Engineer: What surface of the target does this binder cover?

Analyst: A face of a bacterial YcfA-like protein, made of strands, a neighbouring helix and flanking loops, where positive side chains mix with hydrophobic ones. The binder is a 78-residue minibinder that lays its second helix and the following loop across it. Every structure and binding effect here is a computed estimate, presumably reasonable but not measured.

Engineer: The target sequence is MWYYNFVTKRQKRLEKVRNNPKNVRFEELDQLLLEFGFKRRQPRSGSSHFIYIRGQLRLTIPMNRPHLREVYVKSVVKLLDEIENE

The starting binder is MNEKLEKLEYYLQRYKELVEDEDSEESQDEIDDVFAKFQEVALDIIEKYGLEEINLNKPNPEELEEPFNKLKEKLEAL

The predicted pose of the binder on its target:
Amino acid sequence: MWYYNFVTKRQKRLEKVRNNPKNVRFEELDQLLLEFGFKRRQPRSGSSHFIYIRGQLRLTIPMNRPHLREVYVKSVVKLLDEIENE
Amino acid sequence: MNEKLEKLEYYLQRYKELVEDEDSEESQDEIDDVFAKFQEVALDIIEKYGLEEINLNKPNPEELEEPFNKLKEKLEAL
Repeated sequence: MWYYNFVTKRQKRLEKVRNNPKNVRFEELDQLLLEFGFKRRQPRSGSSHFIYIRGQLRLTIPMNRPHLREVYVKSVVKLLDEIENE
Repeated sequence: MNEKLEKLEYYLQRYKELVEDEDSEESQDEIDDVFAKFQEVALDIIEKYGLEEINLNKPNPEELEEPFNKLKEKLEAL
């Protein structure tokens, strides 16, 4: 039950992002990446990019307000879908 | 489009060179910056031409050659 509940909630968040990639806030994508096991590295002073690393995977997300660029969101969704199919 | 392809190739080559050097805190910051620029250029191209099947989210430069070559091939076919 506890594994099922965690995976179901993460999957629902991923599905929400997948279905509406133009309206994704940084905090939503950040939470999703952390739930998939990515570790966030802090940018040096003046950088607007956050780096996420999980094993063989590396990606960067530029901070944008109020929403992230759609192309970055879609790129992350594709990557997370591949992780779920492992 | 040749300009963006040249930038993409430049950043890929730069990324390869940086990864081959010893990994230090100063070098890591530069590696992160160059990788982010490479991804930014690549994702702009992917978005413009609908090439979402191409995956450039790979940390090893050797793994980036195949998807880069696919992107270059598609652009040259335009």

All replacements are in the binder. What is the net effect on binding of Val41 to Thr, Asn57 to Phe and Pro59 to Val?

Analyst: A large predicted gain. Asn57 hydrogen-bonds to target Ser75 and touches Leu79, whereas Phe57 nestles among the target's Leu59, Tyr72, Ser75, Val76 and Leu79 and pairs backbones with its Arg58. Val59 adds a backbone bond to target Gln56, using an amide hydrogen that proline lacks. Thr41 makes no lasting contact. Hydrophobic burial and strand pairing probably both help, and all three replacements carry forward.

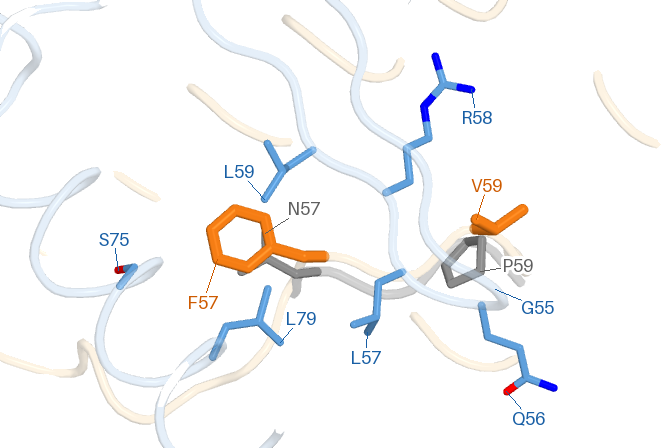
Asn57 to Phe and Pro59 to Val by target Gln56, Arg58, Leu59 and Leu79, with old side chains gray, new ones orange and target residues blue. In every panel, a dashed line is a polar contact in that particular model; the text counts only contacts that most of the models share.

Engineer: What do Glu9 to Arg, Leu43 to His, Glu53 to Val and Val59 to Ser do to affinity?

Analyst: They raise predicted affinity. His43 keeps leucine's contacts with target Val71 and Tyr72 and adds a hydrogen bond to Ser75. Glu53 only grazes target Lys78, while Val53 lies against Lys74, Ser75 and Lys78. Ser59 keeps the backbone pairing and adds a bond to target Gln56's backbone. Position 9 stays off the interface. The credit cannot be divided, and all four join the best design so far.

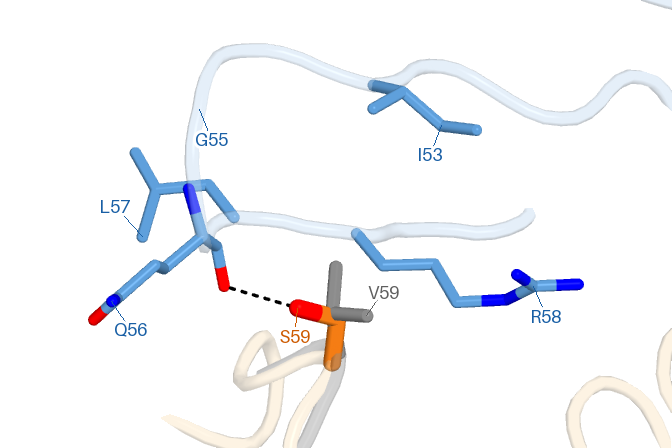
Val59 to Ser beside target Gln56, Leu57 and Arg58.

Engineer: With Glu25 to Arg, Phe35 to Leu, Glu47 to Gln and Lys58 to Ile, would binding suffer?

Analyst: Yes, badly, in the prediction, with no reliable placement for the binder. In the best design so far, Phe35 rests on target Arg58 and Leu59, and Glu47 forms a salt bridge with target Arg69. A smaller side chain and a lost charge could weaken both. Glu25 and Lys58 are marginal contacts.

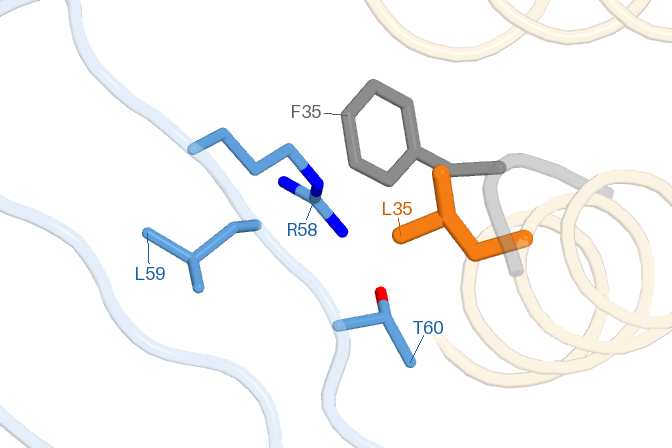
Phe35 to Leu, overlaid on the earlier pose, near target Arg58, Leu59 and Thr60.

Engineer: Is it a worse binder after His43 to Tyr, Asp44 to Pro, Glu47 to Gln and Phe57 to Trp?

Analyst: Yes, it is predicted to bind far worse. Binder positions 44 and 47 both lose their salt bridges to target Arg69, and proline may distort the helix. Tyr43 lacks the bond to target Ser75. As the binder shifts, the bulkier Trp57 loses the backbone pairing and the contacts with target Leu59 and Val76.

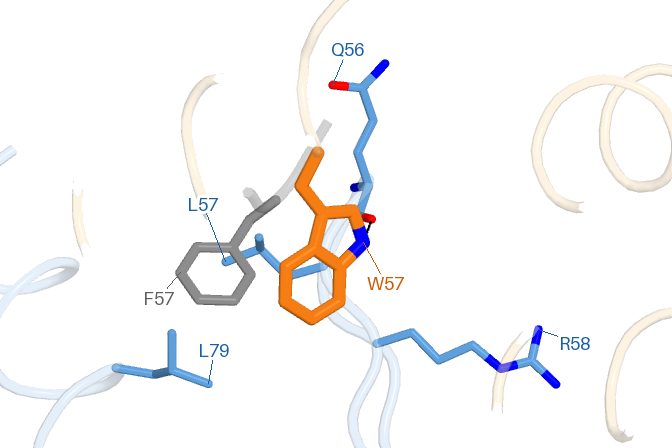
Phe57 to Trp, with the old binder overlaid on the new pose, near target Leu57, Arg58 and Leu79.

Engineer: What is the net effect of Gln28 to Phe, Phe35 to Tyr, Ala36 to Leu and Ile54 to Val?

Analyst: A large predicted loss. Phe28 settles against target Arg41, but Tyr35 loses target Leu59, Leu36 loses target Thr60, and Val54 gives up faint contacts. The larger side chains at 35 and 36 may keep the helix from seating closely.

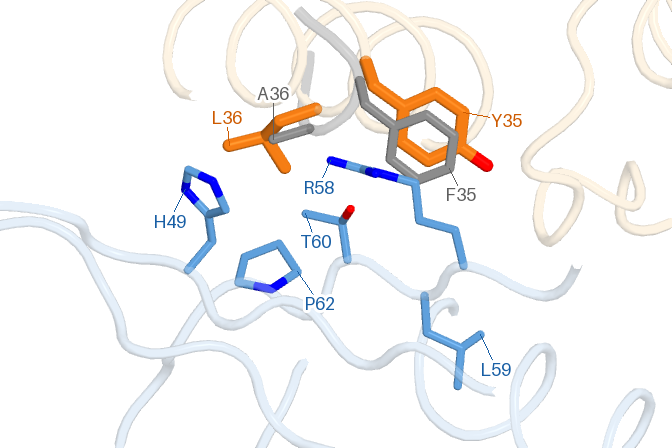
Phe35 to Tyr and Ala36 to Leu near target His49, Arg58, Leu59 and Thr60.

Engineer: What do Gln28 to Glu, Gln39 to Lys, Val53 to Gln and Phe57 to Asn do to affinity?

Analyst: They reduce it, as modelled. Glu28 gains a salt bridge to target Arg41, but Lys39 loses glutamine's bond to the target's Thr60 backbone. Gln53 trades valine's packing for a backbone bond to target Lys78. Asn57 bonds to target Ser75 but leaves Leu59 and Val76. The new polar contacts apparently do not repay those losses.

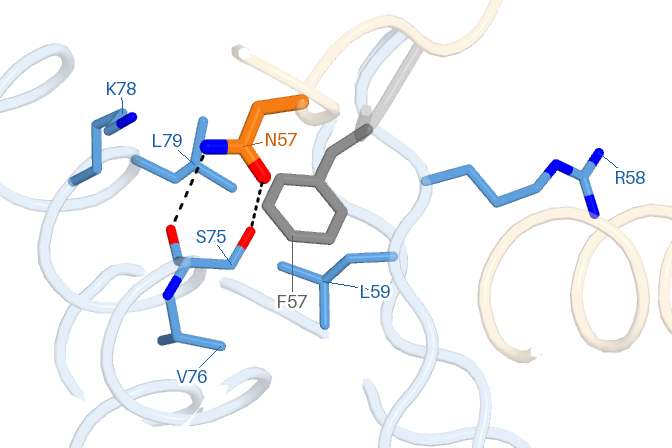
Phe57 to Asn near target Leu59, Ser75, Val76 and Leu79.

Engineer: Would binding suffer with Val53 to Pro, Lys58 to Gly and Ala77 to Ser?

Analyst: Yes, it is expected to. Pro53 keeps target Lys74 and Lys78 but loses Ser75. Gly58 remains a marginal contact, and position 77 makes none. Binder Gln39 also loses its bond to target Thr60, and Phe57 its contact with target Val76, perhaps because proline and glycine alter the loop.

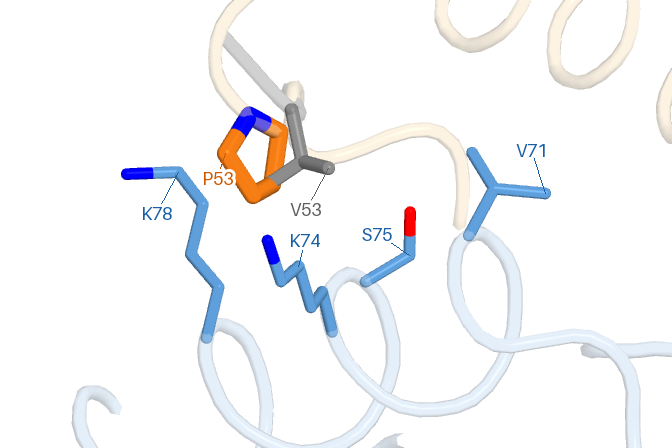
Val53 to Pro beside target Lys74, Ser75 and Lys78.

Engineer: Is the binder worse after Ile31 to Leu, Gln39 to Met and Glu47 to Gln?

Analyst: Yes, much worse in the prediction, and its position is uncertain. Methionine cannot donate Gln39's hydrogen bond to target Thr60, and Gln47 has no charge to pair with target Arg69. Ile31 only brushes target Arg58, so it seems a less likely cause.

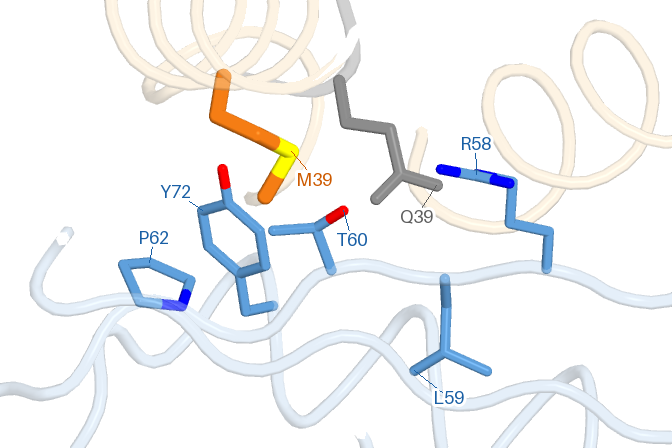
Gln39 to Met, overlaid on the earlier pose, near target Leu59, Thr60 and Tyr72.

Engineer: What is the net effect of Glu25 to Ala, Gln39 to Ala and Glu47 to Asp?

Analyst: A large computed loss, with the binder shifting. Ala25 drops a faint contact, and Ala39 hardly reaches target Thr60. Asp47 keeps the salt bridge to target Arg69 but loses Val71, so glutamate's length may matter alongside its charge.

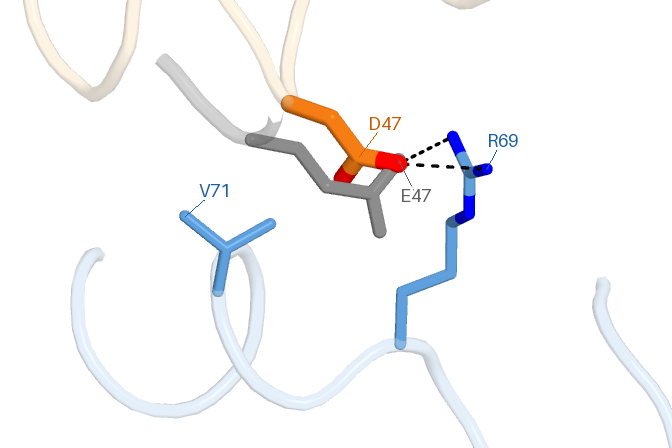
Glu47 to Asp beside target Arg69 and Val71.

Engineer: How does affinity respond to Gln28 to Trp, Asp29 to Lys and Gln39 to Asp?

Analyst: Predicted affinity falls sharply, and no dependable pose emerges. Lys29 puts a positive charge where aspartate pairs with target Arg44, and Asp39 cannot donate a bond to the target's Thr60 backbone. Trp28 adds bulk at a marginal contact.

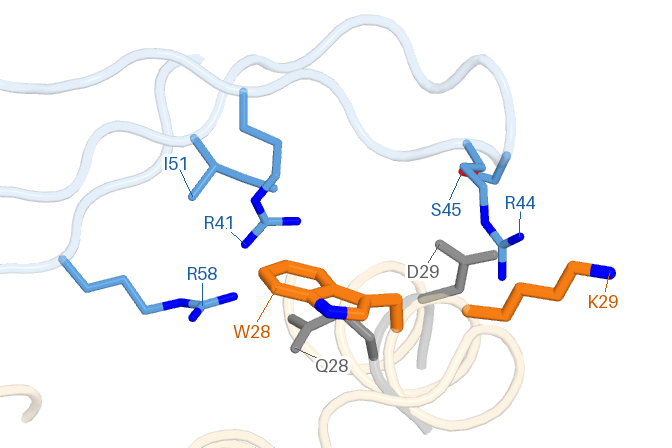
Gln28 to Trp and Asp29 to Lys, overlaid on the earlier pose, near target Arg41, Arg44 and Arg58.

Engineer: Would Glu47 to Lys, Phe57 to Tyr and Glu63 to Phe hurt binding?

Analyst: Yes, severely, according to a prediction that cannot place the binder with confidence. Lys47 would presumably repel target Arg69, and Tyr57 would bring a hydroxyl into phenylalanine's largely hydrophobic site. Glu63 has no steady contact to lose.

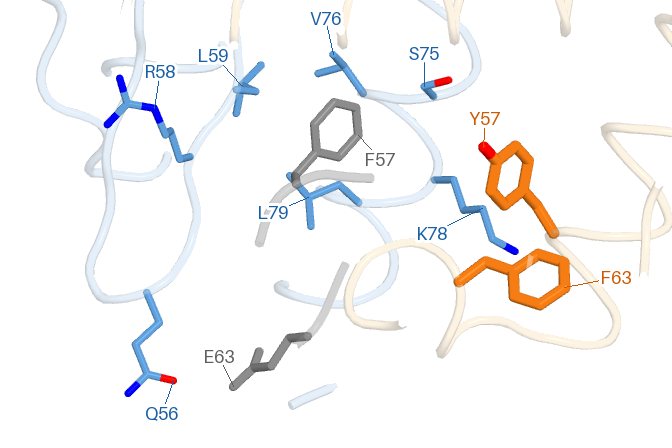
Phe57 to Tyr and Glu63 to Phe, overlaid on the earlier pose, with target Leu59, Ser75, Val76 and Leu79.

Engineer: Does it bind worse after Phe35 to Arg, Lys58 to Met, Ser59 to Asn and Glu63 to Asp?

Analyst: Yes, far worse, as modelled. Arg35 loses target Leu59 and sits against the like-charged target Arg58. The binder shifts, and Met58, Asn59 and Asp63 make no lasting contact, so the pairing with target Gln56 is gone. Both helix and loop appear to lose their hold on the strand.

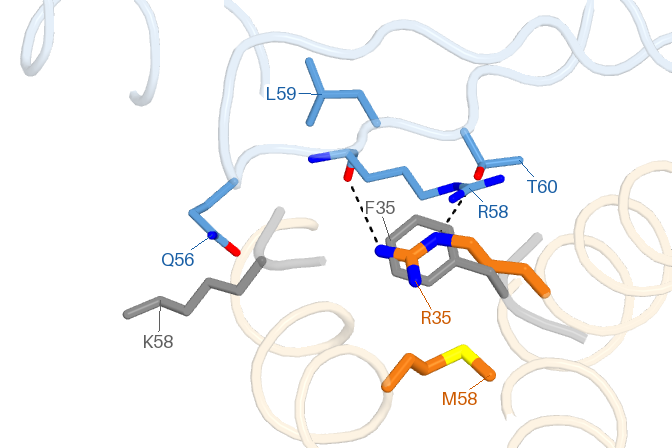
Phe35 to Arg and Lys58 to Met near target Gln56, Arg58 and Leu59.

Engineer: What is the net result of Asp29 to Arg, Phe35 to Asp, Val53 to Ile and Glu63 to Thr?

Analyst: A large predicted loss. Asp35 gains a salt bridge to target Arg58 and a bond to Thr60, but loses Leu59. Arg29 turns the salt bridge with target Arg44 into a meeting of like charges. In the shifted pose, Ile53 leaves the target helix, and position 63 still makes no contact.

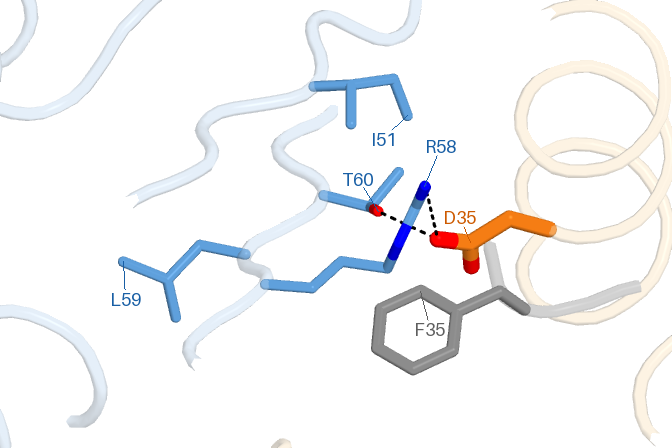
Phe35 to Asp near target Arg58, Leu59 and Thr60.

Engineer: What do Tyr15 to Phe, Gln28 to Met, Glu47 to Asp and Asn55 to Leu do to affinity?

Analyst: They greatly reduce predicted affinity, leaving no trustworthy pose. Tyr15, Gln28 and Asn55 only skim the target. That makes shortening Glu47, which reaches target Arg69 and Val71, a suspect, though the contacts do not settle it.

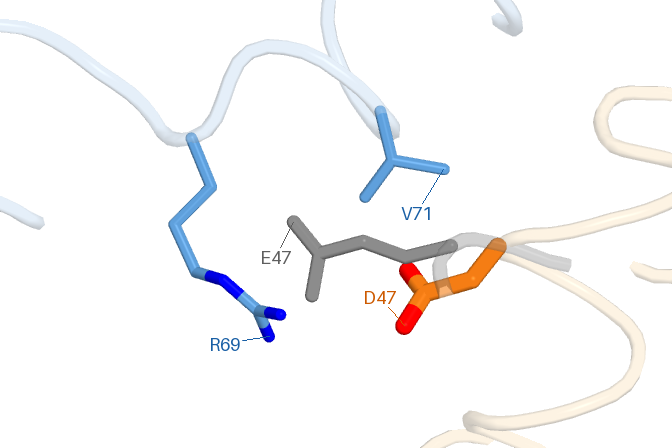
Glu47 to Asp with target Arg69 and Val71.

Engineer: Would binding suffer with Gln28 to Trp, Ala36 to Gln, Asp44 to Trp and Ile54 to Asn?

Analyst: Yes, the computed loss is large. Gln36 gains bonds to target Ser47 and His49, and Asn54 to target Lys78, while Trp28 remains marginal. But Trp44 forfeits the salt bridge to target Arg69, and binder Gln39 loses its hold on target Leu59 and the Thr60 backbone, possibly crowded away by Gln36.

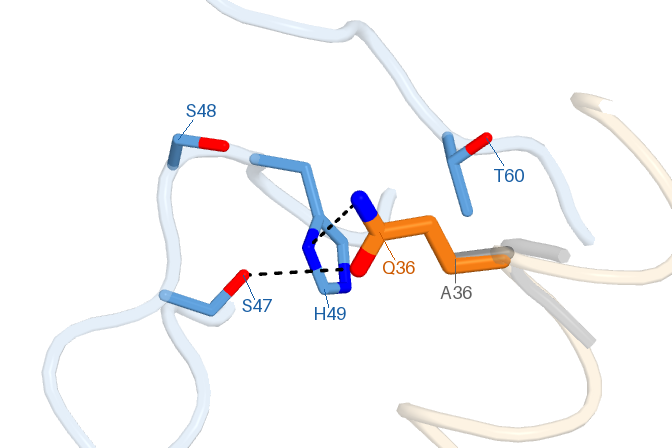
Ala36 to Gln near target Ser47, His49 and Thr60.

Engineer: Is it a worse binder after Phe35 to Trp, Glu47 to Asp and Glu63 to Lys?

Analyst: Yes, much worse by prediction, with no convincing placement. Tryptophan may not fit phenylalanine's spot on target Arg58 and Leu59, and Asp47 shortens the reach toward target Val71. Position 63 has no contact to explain an effect.

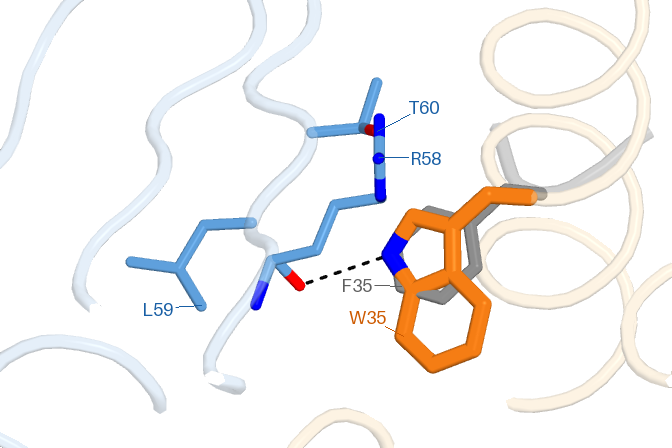
Phe35 to Trp with target Arg58, Leu59 and Thr60.

Engineer: What is the net effect of Gln28 to Trp, Asp29 to Thr and Glu63 to Ser?

Analyst: A large predicted loss, and the pose is unresolved. Of the original residues, only Asp29 makes a firm contact, its salt bridge with target Arg44. Losing that may explain the result, but so may tryptophan's bulk.

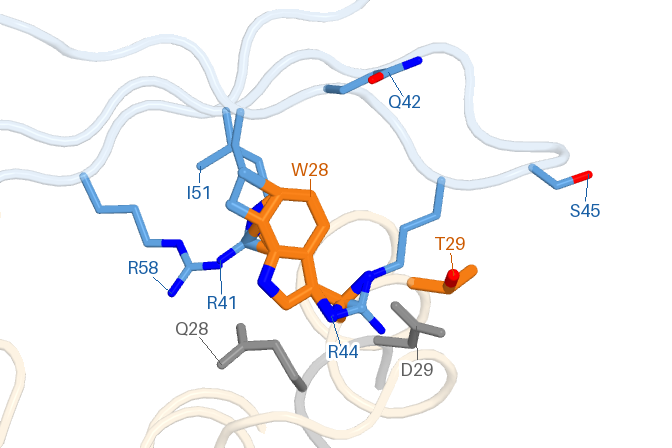
Gln28 to Trp and Asp29 to Thr with target Arg41, Arg44 and Arg58.

Engineer: What happens to affinity with Asp29 to Ser, Asp32 to Gln and Ala36 to Leu?

Analyst: It is predicted to drop steeply, without a reliable pose. The candidate removes the charges that pair with target Arg44, Arg41 and Arg58, and Leu36 may crowd target His49 and Thr60.

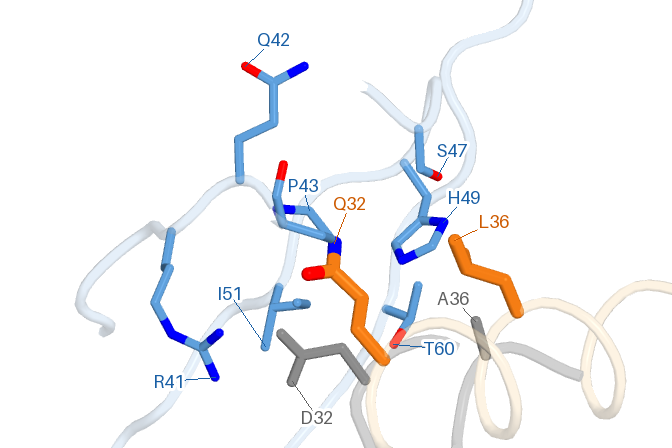
Asp32 to Gln and Ala36 to Leu, overlaid on the earlier pose, near target Arg41, His49 and Thr60.

Engineer: Which design is best overall?

Analyst: The second candidate, carrying Arg9, Thr41, His43, Val53, Phe57 and Ser59. It is predicted to bind far better than the start, with a confidently modelled interface.

Its sequence is MNEKLEKLRYYLQRYKELVEDEDSEESQDEIDDVFAKFQETAHDIIEKYGLEVINLFKSNPEELEEPFNKLKEKLEAL

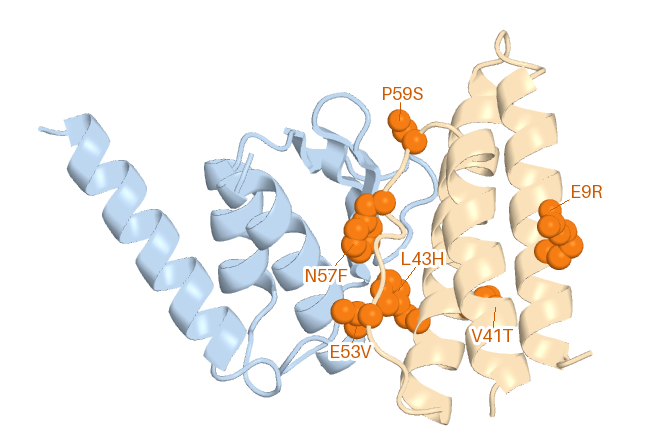
The final complex, with the target pale blue, the binder pale orange and side chains that differ from the start as orange spheres.

Engineer: What does this target want from a binder?

Analyst: The predictions favor acidic side chains facing its arginines: binder Asp29 at target Arg44, Asp32 at Arg41 and Arg58, and Asp44 and Glu47 at Arg69. Against the strands, they favor Phe35 for packing, a small Ala36, and Gln39 to bond with target Thr60's backbone. Along the target helix, they favor His43 bonding to target Ser75, a compact hydrophobic Val53, and Phe57 between helix and strand, with the backbones of binder Phe57 and Ser59 pairing with that strand.

They disfavor neutralizing or reversing those acids, shortening Glu47, enlarging Ala36, or replacing Gln39 or either phenylalanine, even with another aromatic. Because replacements always come in groups, each preference is an inference.